The patch that this nanobody covers is built from two helical stretches and the loops around them. Its chemistry is mixed: acidic side chains lie close to a phenylalanine and several leucines, with polar and basic residues nearby. It belongs to the target, a DUF3783 domain-containing protein from Thermotogae.

Here is the target sequence: MRKPEFGRSVLLYCDEETTFLVRNSLISVNVIDCIGLENYTLKEILDQEDISGNGKANRNEERFCYAIFNGFDNNAIGNTIKEIRQLLQKDWIFASTTESNLNWKLEDLLAELTQEHDYFMKGRRVELEE

And here is the starting nanobody: QVQLVESGGGLVQAGGSLRLSCAASGAISSFRLLTWFRQAPGKEREFVAAVRGSDGSTTYLPSVKGRFTISRDNAKNTVYLQMSSLKPEDTAVYYCGGYKRSSSRRSPSKTYWGQGTQVTVSS

Structure prediction before any mutation:
């Protein structure tokens, strides 16, 4: 099956319903559903249109939805984040591809982003471990 | 295989109400998500509302929240959009849509769209 060639991609890791809404709202962007692609690198996902997942395809009901931008300039990223947040009341983690993280497996990047988020939030609020 | 047909559009005064219906030719209980989108002339398609098949939870475009209500009737295989406090900026063609799980991991999900029904809100 074909897809538009726009040069901008979003690697989306989220529940099926949210993915459907994002894909149908961002019609000028190549939205890649990454459920099942956890064991592939970002570069592998971006380089191949019909890659088959072999990981934990059905565990996307965690704390966060993730969107990873590839090929966006800064203004486009900001506008796209606003569109996504306006659509859905989800806890989002946003990131961009980098020269370094293109070689990371998706699952490792998602874990790192979650860990960074938790560290940031912990530094901003009182611990509730009493 | 499943067809979605919208009805109930028309001309209505600002502040008025209208109920859109979307009849499915098959069981809607198998849809993971049922939605309404709209498109005004010269604008991109815009999400309006969705209802989940699993638990009936709903999501709305912020500008319509509190004014529009999406619902489903599995016995009648019909999805509704109840619109109230209508404004001229709600003028658009409204499309019913649905999502079923794809059998392929990377293929696009099976999606279904109706042909649309026109809603025109006069000032």
């Amino acid at each position: 099956m074909r897809k538009p060639e726009f040069g901008r991609s979003v690697l989306l890791y989220c529940d099926e319903e949210t993915t459907f809404l994002v894909r149908n709202s961002l019609i000028s962007v190549n939205v890649i559903d990454c459920i099942g692609l956890e064991n592939y690198t970002l570069k592998e996902i971006l380089d191949q249109e019909d890659i088959s997942g072999n990981g934990k395809a059905n565990r996307n009901e965690e704390r966060f939805c993730y969107a990873i931008f590839n090929g966006f300039d800064n203004n486009a990223i900001g506008n796209t984040i606003k569109e996504i947040r306006q659509l859905l009341q989800k806890d989002w983690i946003f990131a961009s591809t980098t020269e370094s993280n293109l070689n990371w497996k998706l699952e490792d990047l998602l874990a790192e982003l979650t860990q960074e988020h938790d560290y940031f939030m912990k530094g901003r609020r009182v611990e509730l471990e009493e | 295989q499943v067809q979605l047909v919208e009805s109930g559009g028309g001309l209505v005064q600002a502040g008025g109400s209208l109920r859109l219906s979307c009849a499915a030719s098959g069981a809607i209980s198998s849809f993971r998500l049922l939605t309404w989108f709209r498109q005004a002339p010269g604008k991109e398609r815009e999400f309006v509302a969705a209802v989940r098949g699993s638990d009936g939870s709903t999501t709305y475009l912020p500008s319509v929240k509190g004014r529009f209500t999406i619902s489903r009737d599995n016995a009648k295989n019909t999805v509704y959009l109840q619109m109230s406090s209508l404004k001229p900026e709600d003028t658009a063609v409204y499309y019913c849509g649905g999502y079923k799980r794809s059998s392929s991991r990377r293929s696009p999900s099976k999606t279904y769209w109706g042909q649309g029904t026109q809603v025109t809100v006069s000032s």

Residues are numbered straight along each chain, without an antibody numbering scheme. Every structure and binding outcome here comes from a computer prediction, and none is measured. Each mutant makes one swap in the running best and is compared with it. At first the running best is the starting nanobody, which has no reliably predicted position on the target.

Is the Gly98Ala mutant predicted to bind the target worse? Yes, worse. The swap adds a methyl group at the base of the binder's CDR3 loop and restricts the backbone. Neither version settles convincingly on the target, so there are no trustworthy contacts to explain the drop.

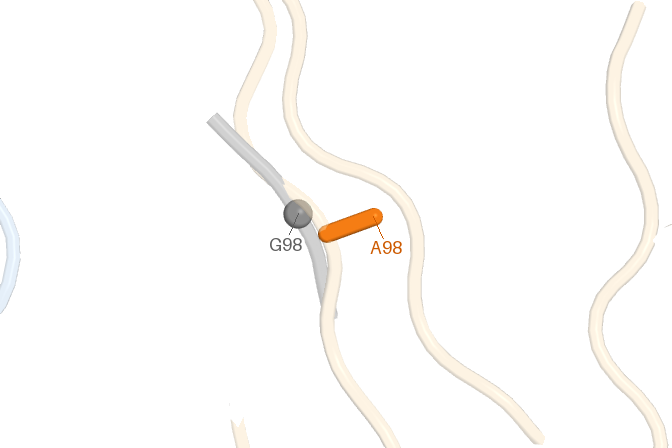
Gly98Ala, with no target residue near enough to draw; throughout the close-ups, the old side chain is gray, the new one orange and target residues blue. Only one of the repeated predictions is pictured each time, with dashes for its possible hydrogen bonds; the text counts only contacts that most of the models share.

Would Leu33Tyr, in CDR1, disrupt binding? Yes, the prediction says it would. A branched hydrocarbon gives way to a larger aromatic ring with a hydroxyl tip. The binder's placement is uncertain both before and after, which leaves the cause open.

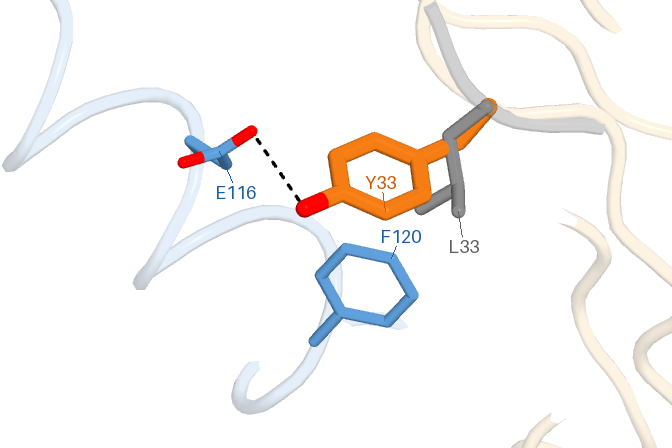
Leu33Tyr with the target's Glu116 and Phe120, the old binder overlaid on the new pose.

How would Leu33His change the interaction? It is expected to weaken it. Histidine brings a smaller, more polar ring to the same CDR1 position, and again no dependable interface emerges.

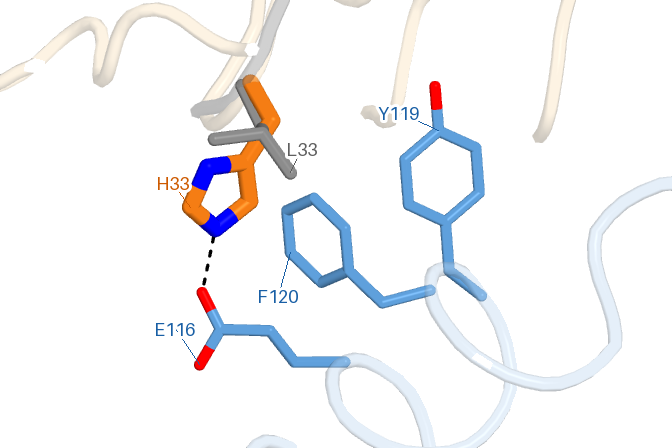
Leu33His with the target's Glu116, Tyr119 and Phe120, the old binder overlaid on the new pose.

Up, down, or flat: predicted binding after Thr111Trp? Down. Tryptophan offers far more surface than threonine at this spot near the end of CDR3. Extra surface only helps if it has somewhere to fit, and this mutant shows no clear way of docking.

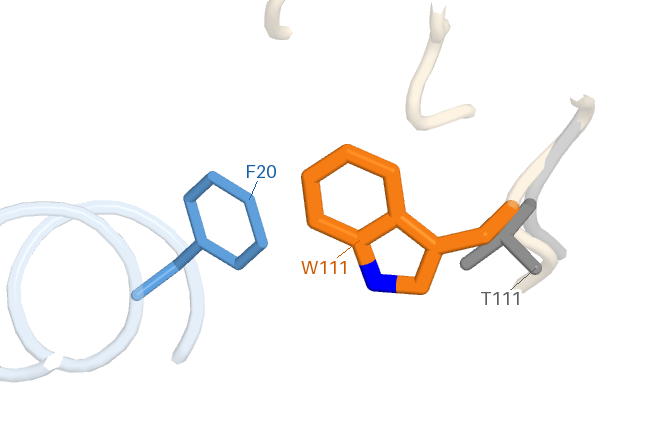
Thr111Trp with the target's Phe20, the old binder overlaid on the new pose.

Is the Leu33Thr mutant expected to bind worse? Yes, it is. Threonine is shorter than leucine, branches closer to the backbone and carries a hydroxyl. With the binder still unplaced, none of those differences can be singled out as the reason.

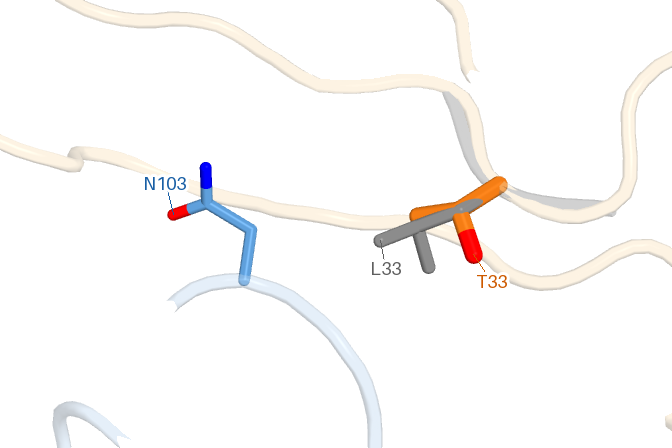
Leu33Thr with the target's Asn103, the old binder overlaid on the new pose.

Would Leu33Lys disrupt binding? Yes, modelled binding suffers. A long, positively charged side chain could in principle pair with one of the target's acidic residues, but no such pairing can be established from so uncertain a complex.

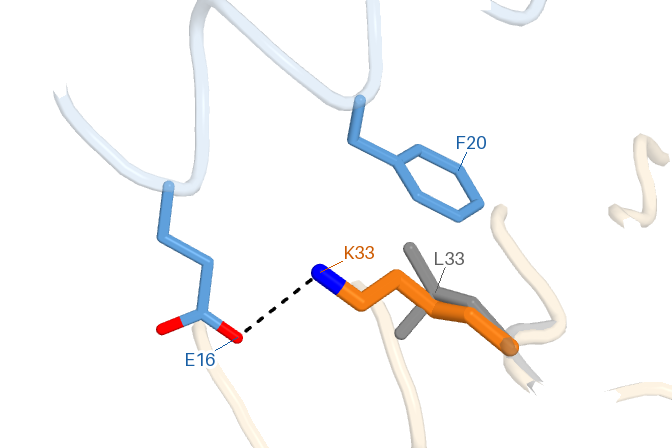
Leu33Lys with the target's Glu16 and Phe20, the old binder overlaid on the new pose.

How would Arg52Asp change the interaction? It is predicted to weaken it. This swap both shortens a CDR2 side chain and flips its charge from positive to negative. Neither structure is firm enough to show which change matters.

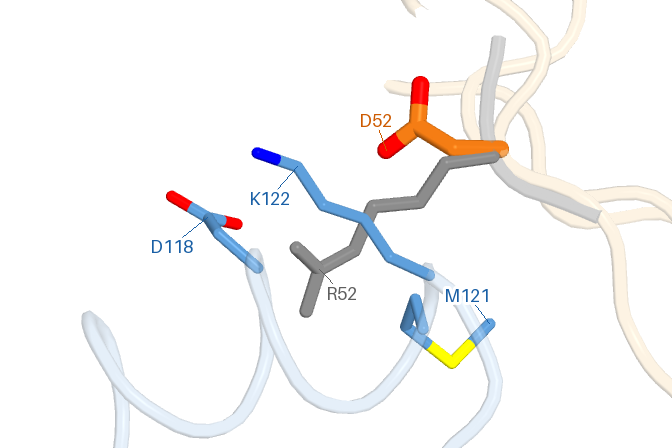
Arg52Asp with the target's Asp118, Met121 and Lys122, the old binder overlaid on the new pose.

Up, down, or flat: computed binding after Thr111Tyr? Down. Tyrosine keeps a hydroxyl but mounts it on a bulky ring. Like tryptophan at this position, it leaves the binder without a definite seat on the target.

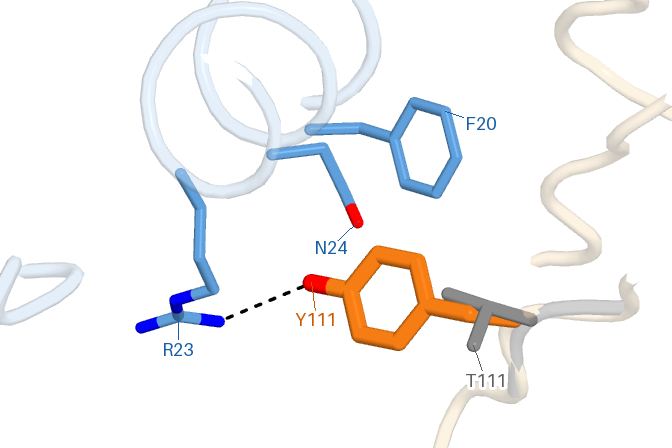
Thr111Tyr with the target's Phe20, Arg23 and Asn24.

Is the Tyr99Asn mutant predicted to bind worse? Yes, worse. CDR3 trades an aromatic ring for a small polar amide, giving up hydrophobic surface. Whether that is the cause is unclear, since the docking remains unresolved. The starting nanobody is still the running best.

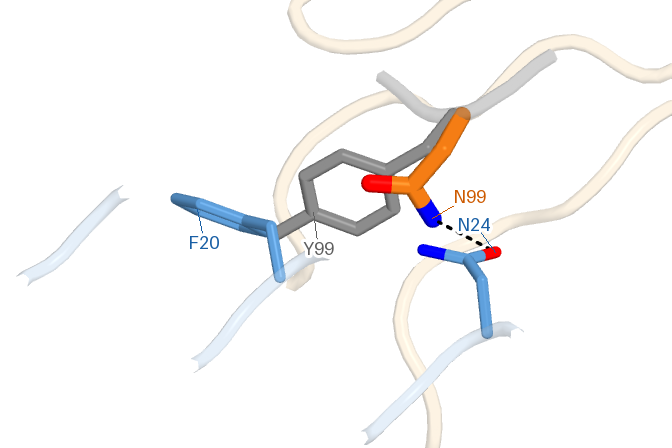
Tyr99Asn with the target's Phe20 and Asn24, the old binder overlaid on the new pose.

Would Leu33Ile disrupt binding? No, it enhances predicted binding by a large margin. Where the leucine version has no reliable placement, this one docks, with the binder's Ile33 nestled against the target's Glu17, Phe20 and Leu21. The last two form a greasy patch on a helix, a natural partner for a hydrocarbon side chain.

Isoleucine has the same atoms as leucine but branches one carbon nearer the backbone. Threonine shares that branching and does not help, so the position seems to need isoleucine's shape and its hydrophobic bulk together. Leu33Ile is carried forward as the running best.

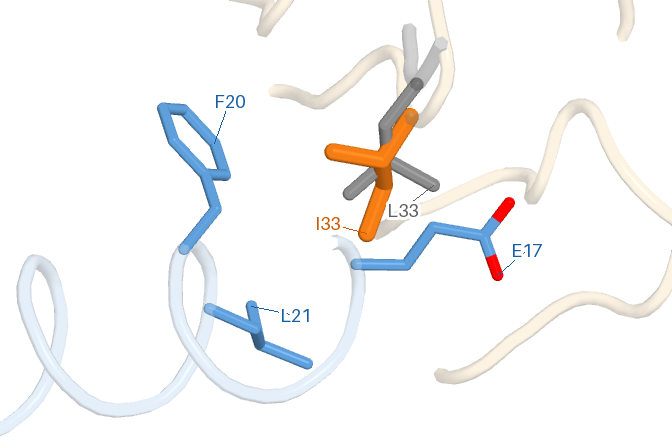
Leu33Ile with the target's Glu17, Phe20 and Leu21.

How would Thr111Glu change the interaction? It is predicted to strengthen it. In the running best, Thr111 rests against the target's Phe20. Glutamate keeps that contact and adds a hydrogen bond to the target's Asn24, one helical turn along. The binder also shifts: its framework residue Phe37 now meets the target's Leu21, while its Arg52 stops touching the target's Glu17.

Glutamate plausibly suits this spot because its carbon stem can lie against a ring while its tip reaches a polar partner, though the shift may contribute too. Tryptophan and tyrosine were tested here without Ile33, so they make an imperfect comparison. Thr111Glu joins Leu33Ile in the running best.

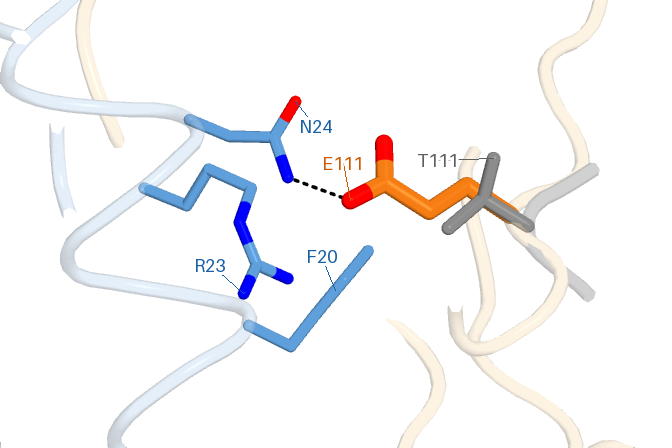
Thr111Glu with the target's Phe20, Arg23 and Asn24.

Up, down, or flat: predicted binding after Ser103Glu? Flat, or close to it. Neither serine nor glutamate makes a lasting contact with the target from this part of CDR3, so the added charge apparently has little to act on. The running best keeps its serine.

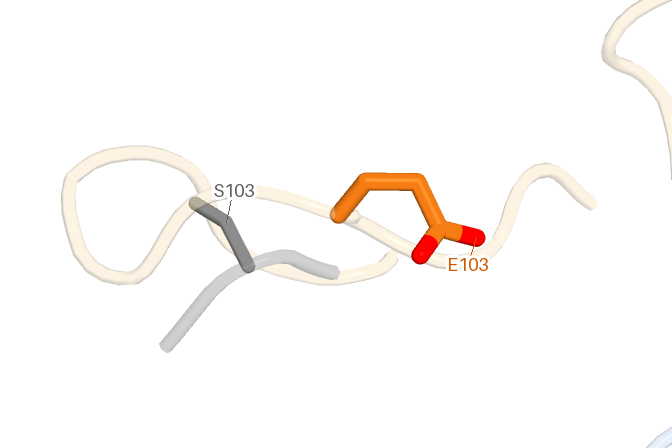
Ser103Glu, the old binder overlaid on the new pose, with no target residue near enough to draw.

Is the Arg32Tyr mutant expected to bind worse? Yes, worse. The binder's Arg32, in CDR1, forms salt bridges with the target's Glu16 and Glu17 and also leans against Glu17. Tyrosine touches both glutamates, but a neutral ring cannot complement their negative charge. The lost salt bridges are the likely cost, and arginine stays.

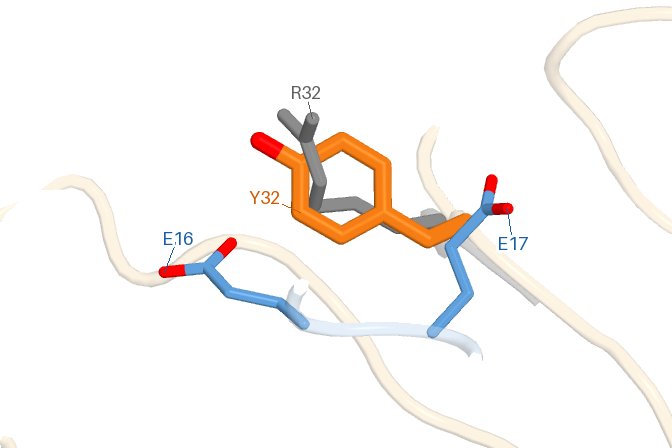
Arg32Tyr with the target's Glu16 and Glu17.

Would Ile33Leu, restoring the original residue, disrupt binding? Yes, computed binding falls. Leucine touches the same target residues as isoleucine, namely Glu17, Phe20 and Leu21, but the binder's nearby Thr35 loses its contact with Phe20. This suggests that the shape at position 33 affects how well its neighbors sit against the helix. Two side chains can have identical partners and still fit differently, and Ile33 remains in the running best.

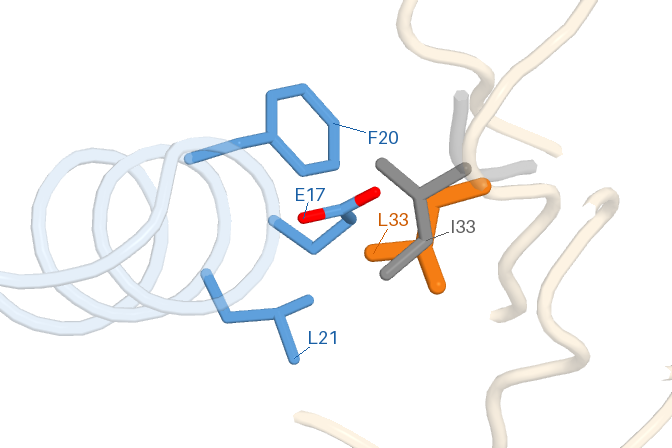
Ile33Leu with the target's Glu17, Phe20 and Leu21.

How would Tyr99Leu change the interaction? It is expected to strengthen it. Leucine lies against the target's Glu16 and Phe20, just as tyrosine does, and the contacts that change are elsewhere. The binder's Ser109 gains hydrogen bonds to the target's Glu16 through both its backbone and its side chain, and the binder's Thr59 gains one to the backbone of the target's Gln86. In exchange, the binder's Arg101 gives up a salt bridge with Glu16.

One reading is that a more compact side chain lets the loops resettle while still covering Phe20. Asparagine is compact too, but it is polar, and it was tested in a binder without a settled position. Tyr99Leu is carried forward.

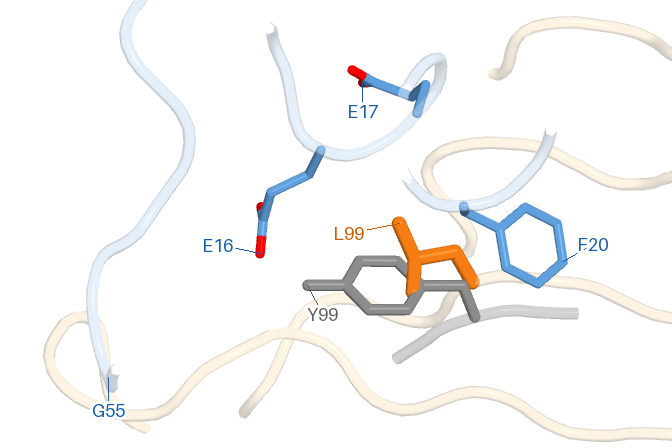
Tyr99Leu with the target's Glu16, Glu17, Phe20 and Gly55.

The best design overall combines Leu33Ile, Tyr99Leu and Thr111Glu. It is predicted to bind far better than the starting nanobody, and its interface is modelled with confidence.

Its sequence is: QVQLVESGGGLVQAGGSLRLSCAASGAISSFRILTWFRQAPGKEREFVAAVRGSDGSTTYLPSVKGRFTISRDNAKNTVYLQMSSLKPEDTAVYYCGGLKRSSSRRSPSKEYWGQGTQVTVSS

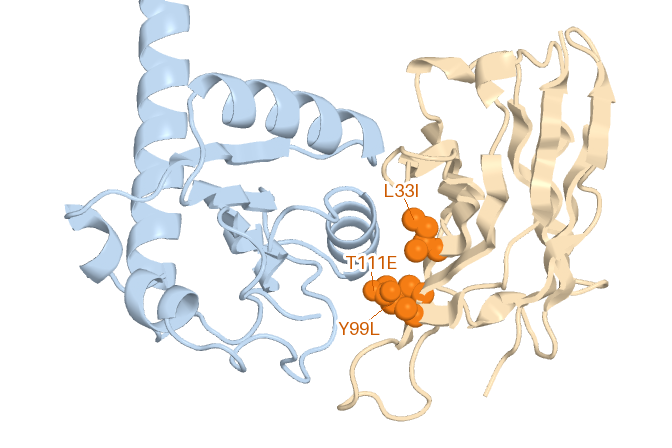
The whole final complex, with the target in pale blue, the binder in pale orange and the side chains that differ from the start as orange spheres.

So what does this target want from a binder? Above all, the predictions favor close hydrophobic cover for its Phe20 and Leu21. The binder's Ile33 and Thr35 touch both, Leu99 and the stem of Glu111 press on Phe20, and the framework helps through Trp113 on Phe20 and Phe37 and Phe47 on Leu21. Position 33 does best with isoleucine, and position 99 with a compact hydrophobic side chain.

Around that core, the models favor matched charges and hydrogen bonds. The binder's Arg32 pairs with the target's Glu16 and Glu17, and its Arg52 pairs with Asp15, although it also sits near the like-charged Lys90. The target's Asn24 hydrogen-bonds with the binder's Glu111 and Arg45, and Glu16 does so with Ser109. On the other helical stretch, the binder's Thr59 bonds to the backbone of the target's Gln86 and Leu87.

The predictions argue against trading away the positive charge at binder position 32, and against aromatic, polar or charged residues at 33, where even leucine falls short. Adding a negative charge at 103, which has no steady partner, brings no clear gain. More tentatively, since they were tested only on a binder with no reliable placement, alanine at 98, aspartate at 52, asparagine at 99 and large aromatic rings at 111 are also best avoided.